Q: The target is an ANR family transcriptional regulator from Pasteurellaceae.

Target sequence: MKTQKSTSEKVFNRYLYYATQAVEAEQNGKFNHAIKQWEVAKLSATGGNVAWCEARIAHCKYMLEHPSRWSK

Starting minibinder sequence: SELERYIELVRRRFKNEPSVSEEDLIEAAEFMIIIVEAGKKGKESESEVERQFEQNLELLRVKLRLKAKRKLEELLN

The two are predicted to dock like this:
Amino acid sequence: MKTQKSTSEKVFNRYLYYATQAVEAEQNGKFNHAIKQWEVAKLSATGGNVAWCEARIAHCKYMLEHPSRWSK
Amino acid sequence: SELERYIELVRRRFKNEPSVSEEDLIEAAEFMIIIVEAGKKGKESESEVERQFEQNLELLRVKLRLKAKRKLEELLN
Repeated sequence: MKTQKSTSEKVFNRYLYYATQAVEAEQNGKFNHAIKQWEVAKLSATGGNVAWCEARIAHCKYMLEHPSRWSK
Repeated sequence: SELERYIELVRRRFKNEPSVSEEDLIEAAEFMIIIVEAGKKGKESESEVERQFEQNLELLRVKLRLKAKRKLEELLN
């Protein structure tokens, strides 16, 4: 059993940080900002996260072209 | 199908989250398909694929918190 409560080290997860910002931008309907954040997240992404960033960028571009599709 | 299996898996994980929509579940399931396929291509371990899935479930949790916040603001108007 592993508990992380005593760990004093903090590892900055650059992918997760920028992906989180991209998700927040999407939820606020700011799809152009979300694209920028996904692009930055992609620079730090590995494995399937690269493909996911690309899928989200495509989604955000679609939403910019179809603003009536956004549901708050 | 495999998509439906992943949808159900995510649904169970978020069964107590009232703001989760069917589209949210589909989105998360699509992500699972993508990371499994990428993991096979890159010969990633099952544990690494699982870690990436859990990491992106954290992104869904962020989304749900923001949706819940908006619903609360709506009710207060």

A: Every structure and effect described here comes from a computed prediction of the complex, not from a measurement.

Q: What happens with A38→E in the binder's second helix and K63→D in its third?

A: Predicted binding is much weaker, so the starting design stays as the template. In that design, A38 grazes target G47 and G48, and K63 rests against target Q27. The variant cannot be placed reliably on the target. A larger, charged side chain might crowd the glycines, or a short aspartate might fail to reach Q27, but the effects cannot be separated.

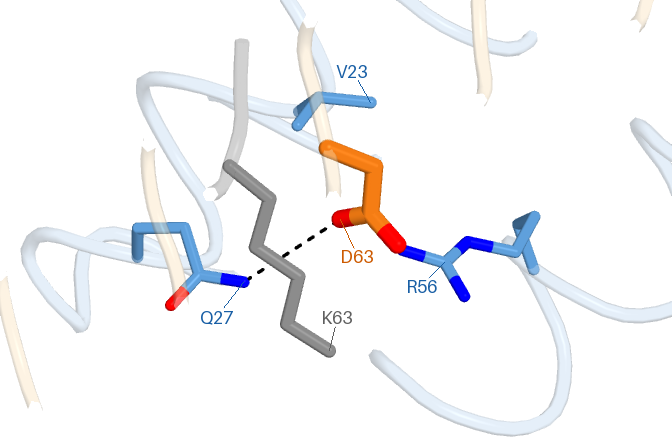
Binder K63→D near target V23, Q27 and R56, with the old side chain gray, the new one orange and target residues blue. These views use one predicted model apiece and draw its polar contacts as dashes; the text counts only contacts that most of the models share.

Q: What about E44→Q in a binder loop, with R70→D in helix 3?

A: This variant comes out ahead in the prediction and becomes the template. R70 hydrogen-bonds to the backbone of target Q27, whereas D70 forms a salt bridge with target K72. Binder position 44 only skims the target before and after. The new charge pair is the likelier explanation, though neither replacement appears alone.

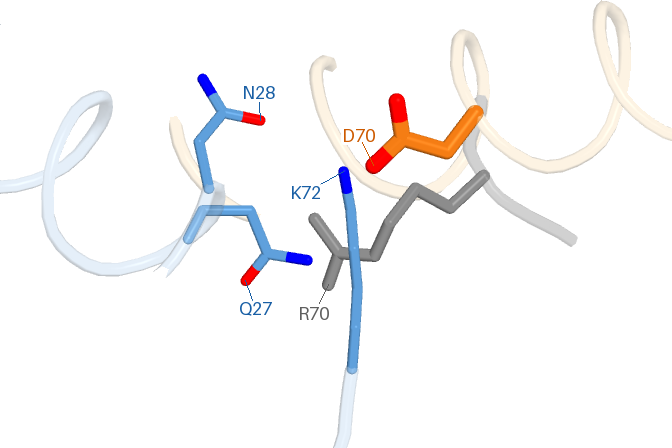
Binder R70→D with target Q27, N28 and K72.

Q: How do F31→R in helix 2 and R51→S in helix 3 fare?

A: They underperform in silico, and the template stands. F31 lies against target W52. R31 keeps that contact and adds hydrogen bonds to target Y15 and N49, while S51 gives up a faint contact with target T46. Elsewhere, some contacts appear, but binder I34 loses target A51 and binder L59 loses target V23, so the added hydrogen bonds may come at the cost of nonpolar packing.

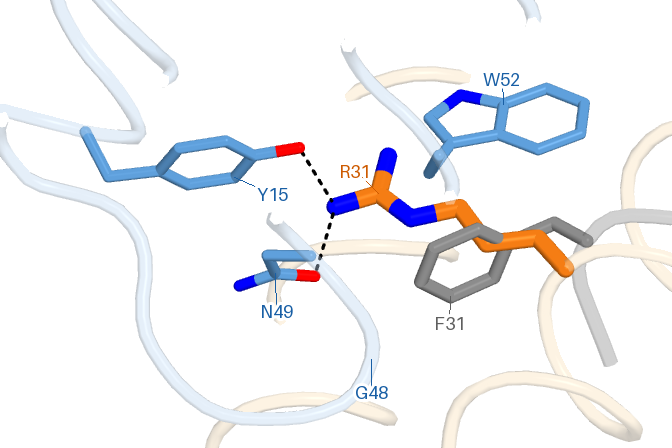
Binder F31→R with target Y15, G48, N49 and W52.

Q: And F31→R by itself?

A: The modelled interaction gets much weaker than the template's. R31 makes the same hydrogen bonds, but binder E27 loses its salt bridge to target R56, and binder L59 loses target T20 and V23. Arginine seems a poor substitute for an aromatic ring beside tryptophan. The smaller setback in the paired variant suggests that R51→S softens the damage.

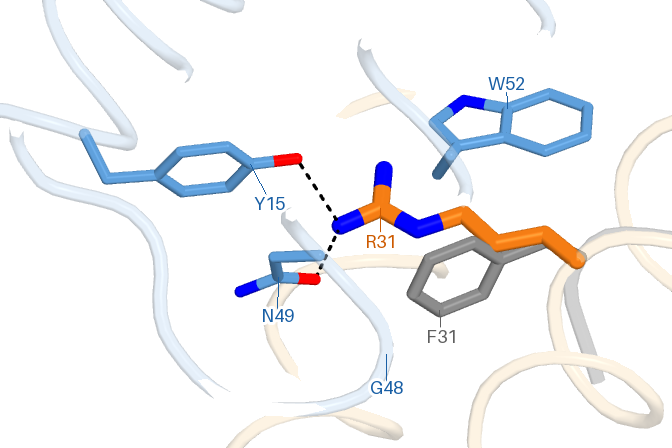
Binder F31→R beside target Y15, G48, N49 and W52.

Q: What does N56→V do in helix 3?

A: It is predicted to impair binding severely, and no dependable bound arrangement emerges. In the template, N56 only brushes target W52, which hardly explains the loss. It does hydrogen-bond to target Y15 and N49 in the starting design, so a branched, nonpolar valine may be ill suited to these surroundings.

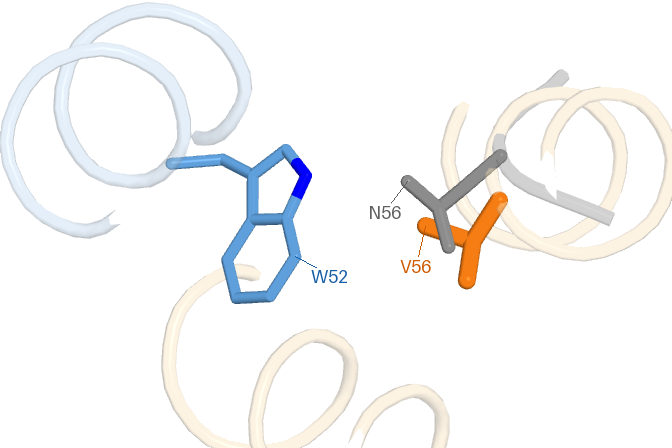
Binder N56→V near target W52, with the variant laid onto the template's pose.

Q: How about K63→M, further along that helix?

A: The variant falls far behind in the prediction. K63 lies against target V23 in the template, while the variant's placement is too uncertain to assign contacts. Methionine is similarly long and could in principle pack there too, so lysine's charge may matter.

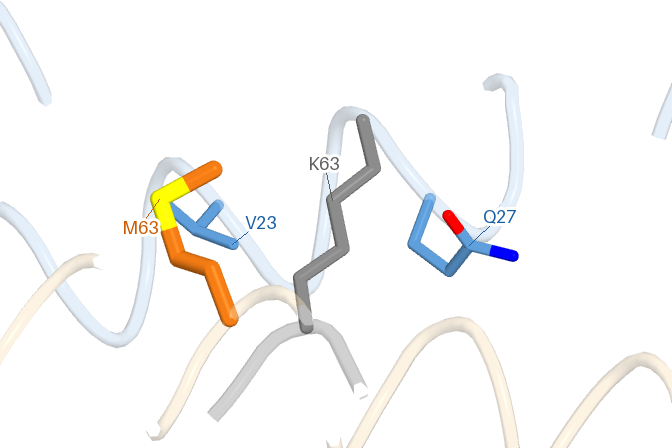
Binder K63→M near target V23 and Q27, overlaid on the template's pose.

Q: What follows from E30→P in helix 2?

A: Predicted binding is far weaker, with no convincing position on the target. E30 makes only glancing contact with target W52, so the cause probably lies in the binder's backbone. Proline lacks the amide hydrogen a helix needs and could distort the segment carrying binder E27, F31 and I34.

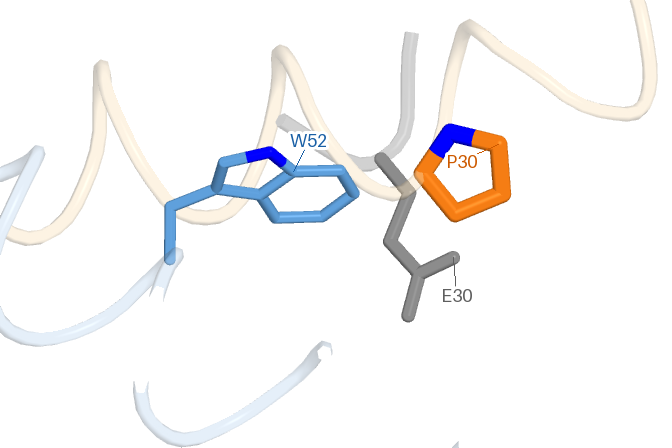
Binder E30→P near target W52, superimposed on the template's pose.

Q: And F31→M together with K67→E in helix 3?

A: The pair comes out behind in the prediction and is not kept. M31 sits against target W52 as F31 does, and binder position 67 just grazes target Q27 either way. A flexible methionine may cover the tryptophan less well than a flat ring, but the charge reversal could also contribute.

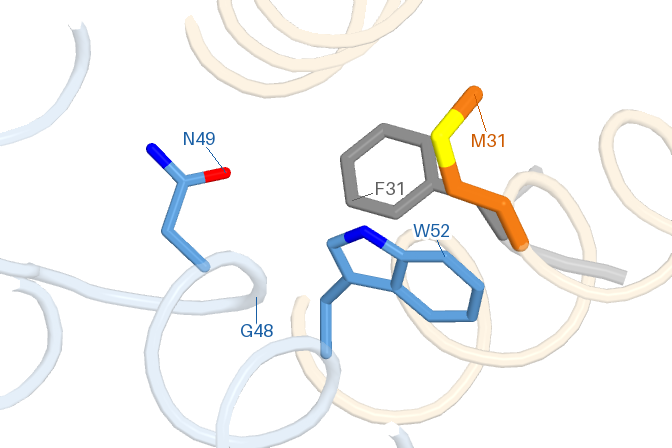
Binder F31→M with target G48, N49 and W52.

Q: What is the effect of Q55→D in helix 3?

A: The modelled interaction gets stronger, and D55 joins Q44 and D70 in the template. Q55 leans on target Y15 and hydrogen-bonds to target N49. Aspartate preserves both contacts and adds a hydrogen bond to target N13. Binder E58 also gains contact with target L16, although binder Q52 loses its hydrogen bonds to target T46. A short carboxylate seems well placed to accept hydrogen bonds from both asparagines.

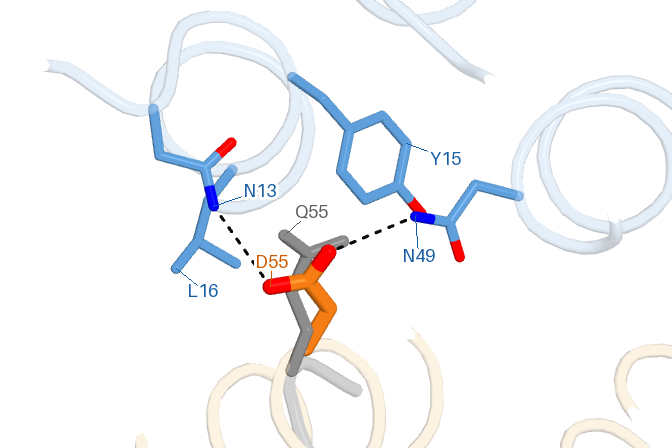
Binder Q55→D with target N13, Y15, L16 and N49.

Q: How does F31→W do alongside Q52→N in helix 3?

A: This variant underperforms badly in silico. W31 still meets target W52, while N52 hydrogen-bonds to target T46 in place of Q52's bond to the target G48 backbone. Despite gains elsewhere, binder E27 loses both its packing against target W52 and its salt bridge to target R56. The bulkier ring may displace E27, or the shorter amide may shift the binder.

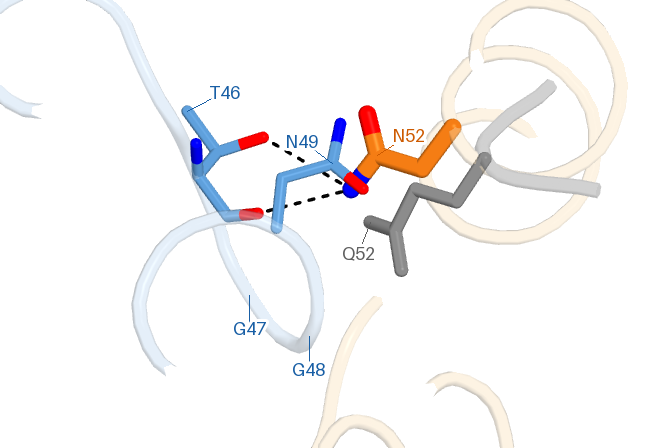
Binder Q52→N with target T46, G47, G48 and N49.

Q: What about E58→R in helix 3?

A: It is predicted to impair binding greatly. Both side chains rest on target L16, so the contacts offer no explanation. One possibility is that the positive charge is unfavorable near a target already rich in lysine and arginine.

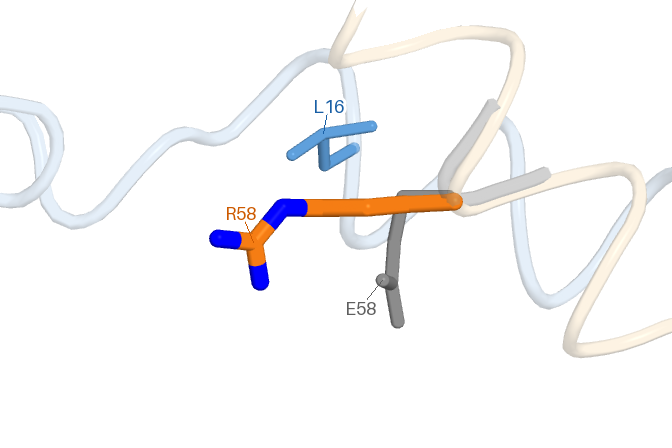
Binder E58→R beside target L16.

Q: And L59→M with D70→E, both in helix 3?

A: Predicted binding is much weaker. In the template, L59 nestles among target L16, A19, T20 and V23, and D70 pairs with target K72. The variant has no trustworthy bound structure. Both replacements preserve chemical character, which suggests that shape or reach matters at one or both sites.

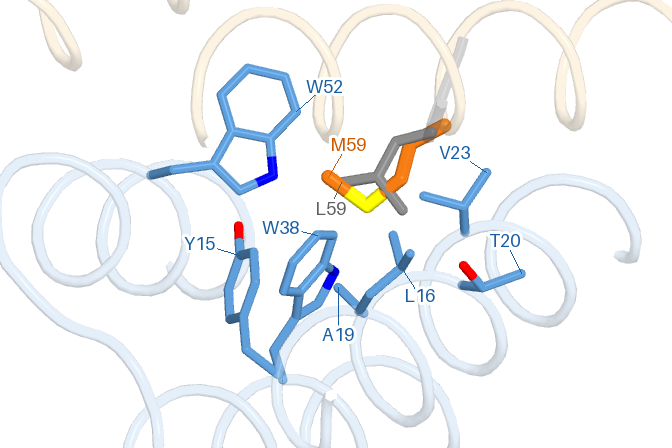
Binder L59→M with target Y15, L16, A19, T20, V23, W38 and W52.

Q: What does F31→R do now that the template carries D55?

A: It comes out far behind in the prediction. R31 contacts target W52 as F31 does, but lacks the hydrogen bonds it makes in earlier variants. Little else changes in the contacts to account for the loss, which fits the idea that a charged group is unwelcome at this packing site.

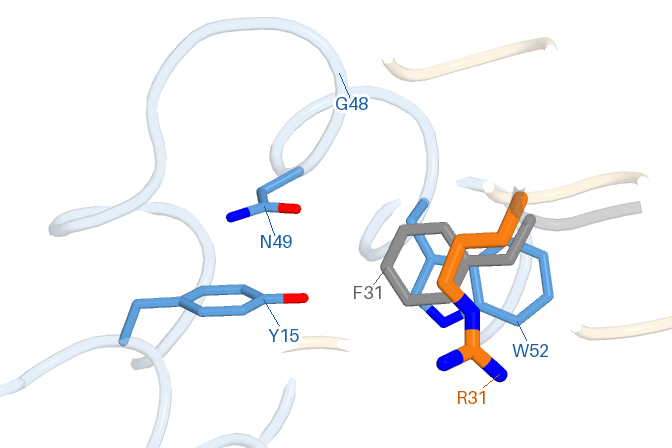
Binder F31→R among target Y15, G48, N49 and W52.

Q: What happens when G42→E in helix 2 accompanies R51→S?

A: The variant outperforms the template in silico and takes its place. E42 lightly touches target G47, where G42 has no lasting contact, and neither R51 nor S51 engages the target steadily. The contacts therefore explain little. Replacing glycine may stabilize the helix, and both replacements make the binder more negative. The earlier comparison hints that S51 helps, but its share here is unknown.

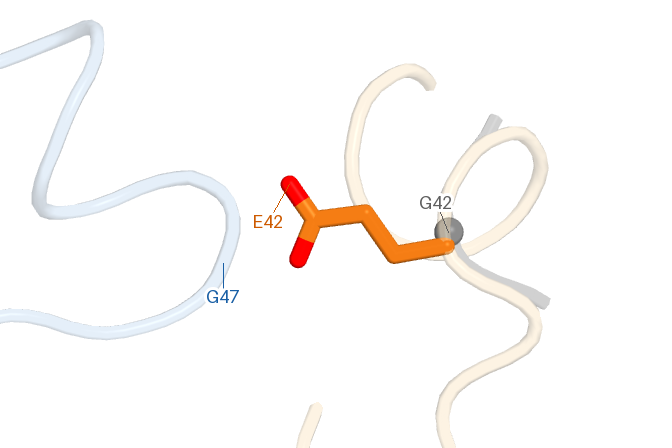
Binder G42→E beside target G47.

Q: How do E27→Y and E42→Y, both in helix 2, fare?

A: The modelled interaction gets far weaker. Y27 lies against target W52 and R56 but cannot form glutamate's salt bridge, and Y42 loses the light contact with target G47. The missing charge pair is a plausible cause, although the variant removes two negative charges at once.

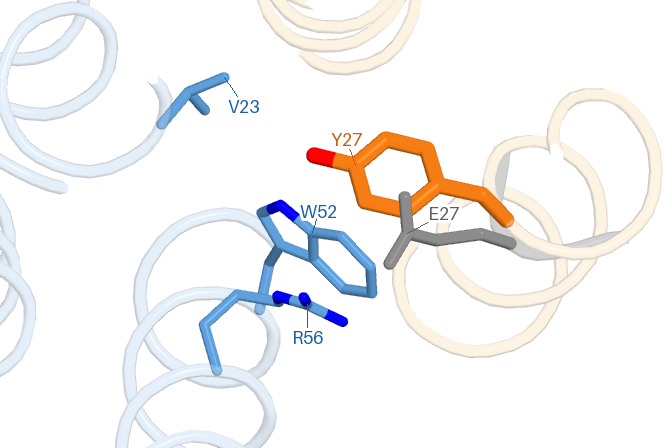
Binder E27→Y with target V23, W52 and R56.

Q: And E42→L with K67→E?

A: Together they underperform by a wide margin in silico, leaving the template in place. L42 packs more fully against target G47 than E42 does, binder position 67 still only brushes target Q27, and binder L59 loses target V23. Both variants containing K67→E fall behind, so added negative charge may not help everywhere, but that replacement never appears alone.

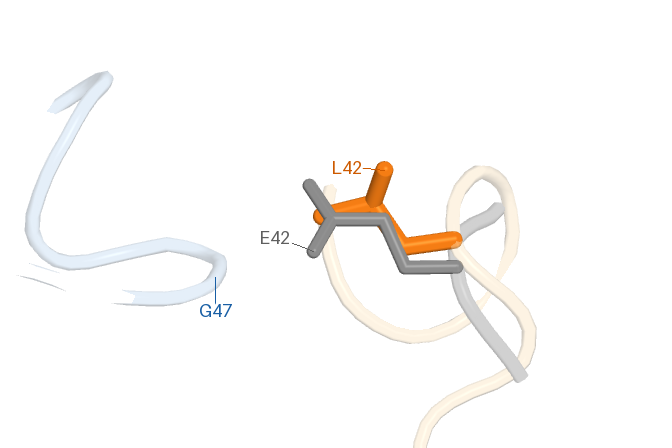
Binder E42→L beside target G47.

Q: Which design is best overall?

A: It is the one carrying G42→E, E44→Q, R51→S, Q55→D and R70→D. Its predicted binding is much stronger than the starting design's, and its interface is modelled with confidence.

Its sequence: SELERYIELVRRRFKNEPSVSEEDLIEAAEFMIIIVEAGKKEKQSESEVESQFEDNLELLRVKLRLKAKDKLEELLN

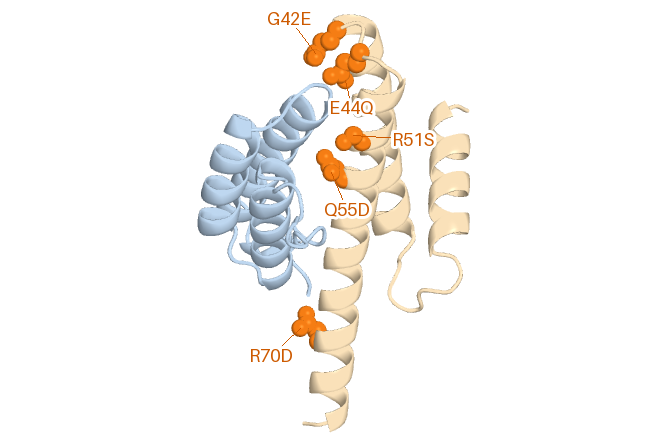
The whole final complex, with the target pale blue, the binder pale orange and side chains that differ from the start as orange spheres.

Q: What does this target want from a binder?

A: The predictions favor a nonpolar core on two binder helices. On helix 2, F31 and I34 cover target W52, with I34 also reaching target G48 and A51. On helix 3, L59 fits among target L16, A19, T20 and V23, while V62 meets target T20 and L66 meets target E24 and Q27.

Around that core, they favor well-placed acidic and polar side chains: E27 for target R56, D70 for target K72, D55 for target N13 and N49, and Q52 for the backbone of target G48. They also favor keeping binder N56, E58 and K63.

The replacements to avoid, each predicted to impair binding on its own, are F31→R, E58→R, N56→V, K63→M and the helix-breaking E30→P. Methionine or tryptophan at binder position 31, methionine at 59 and tyrosine at 27 also merit caution, though that evidence comes only from paired replacements.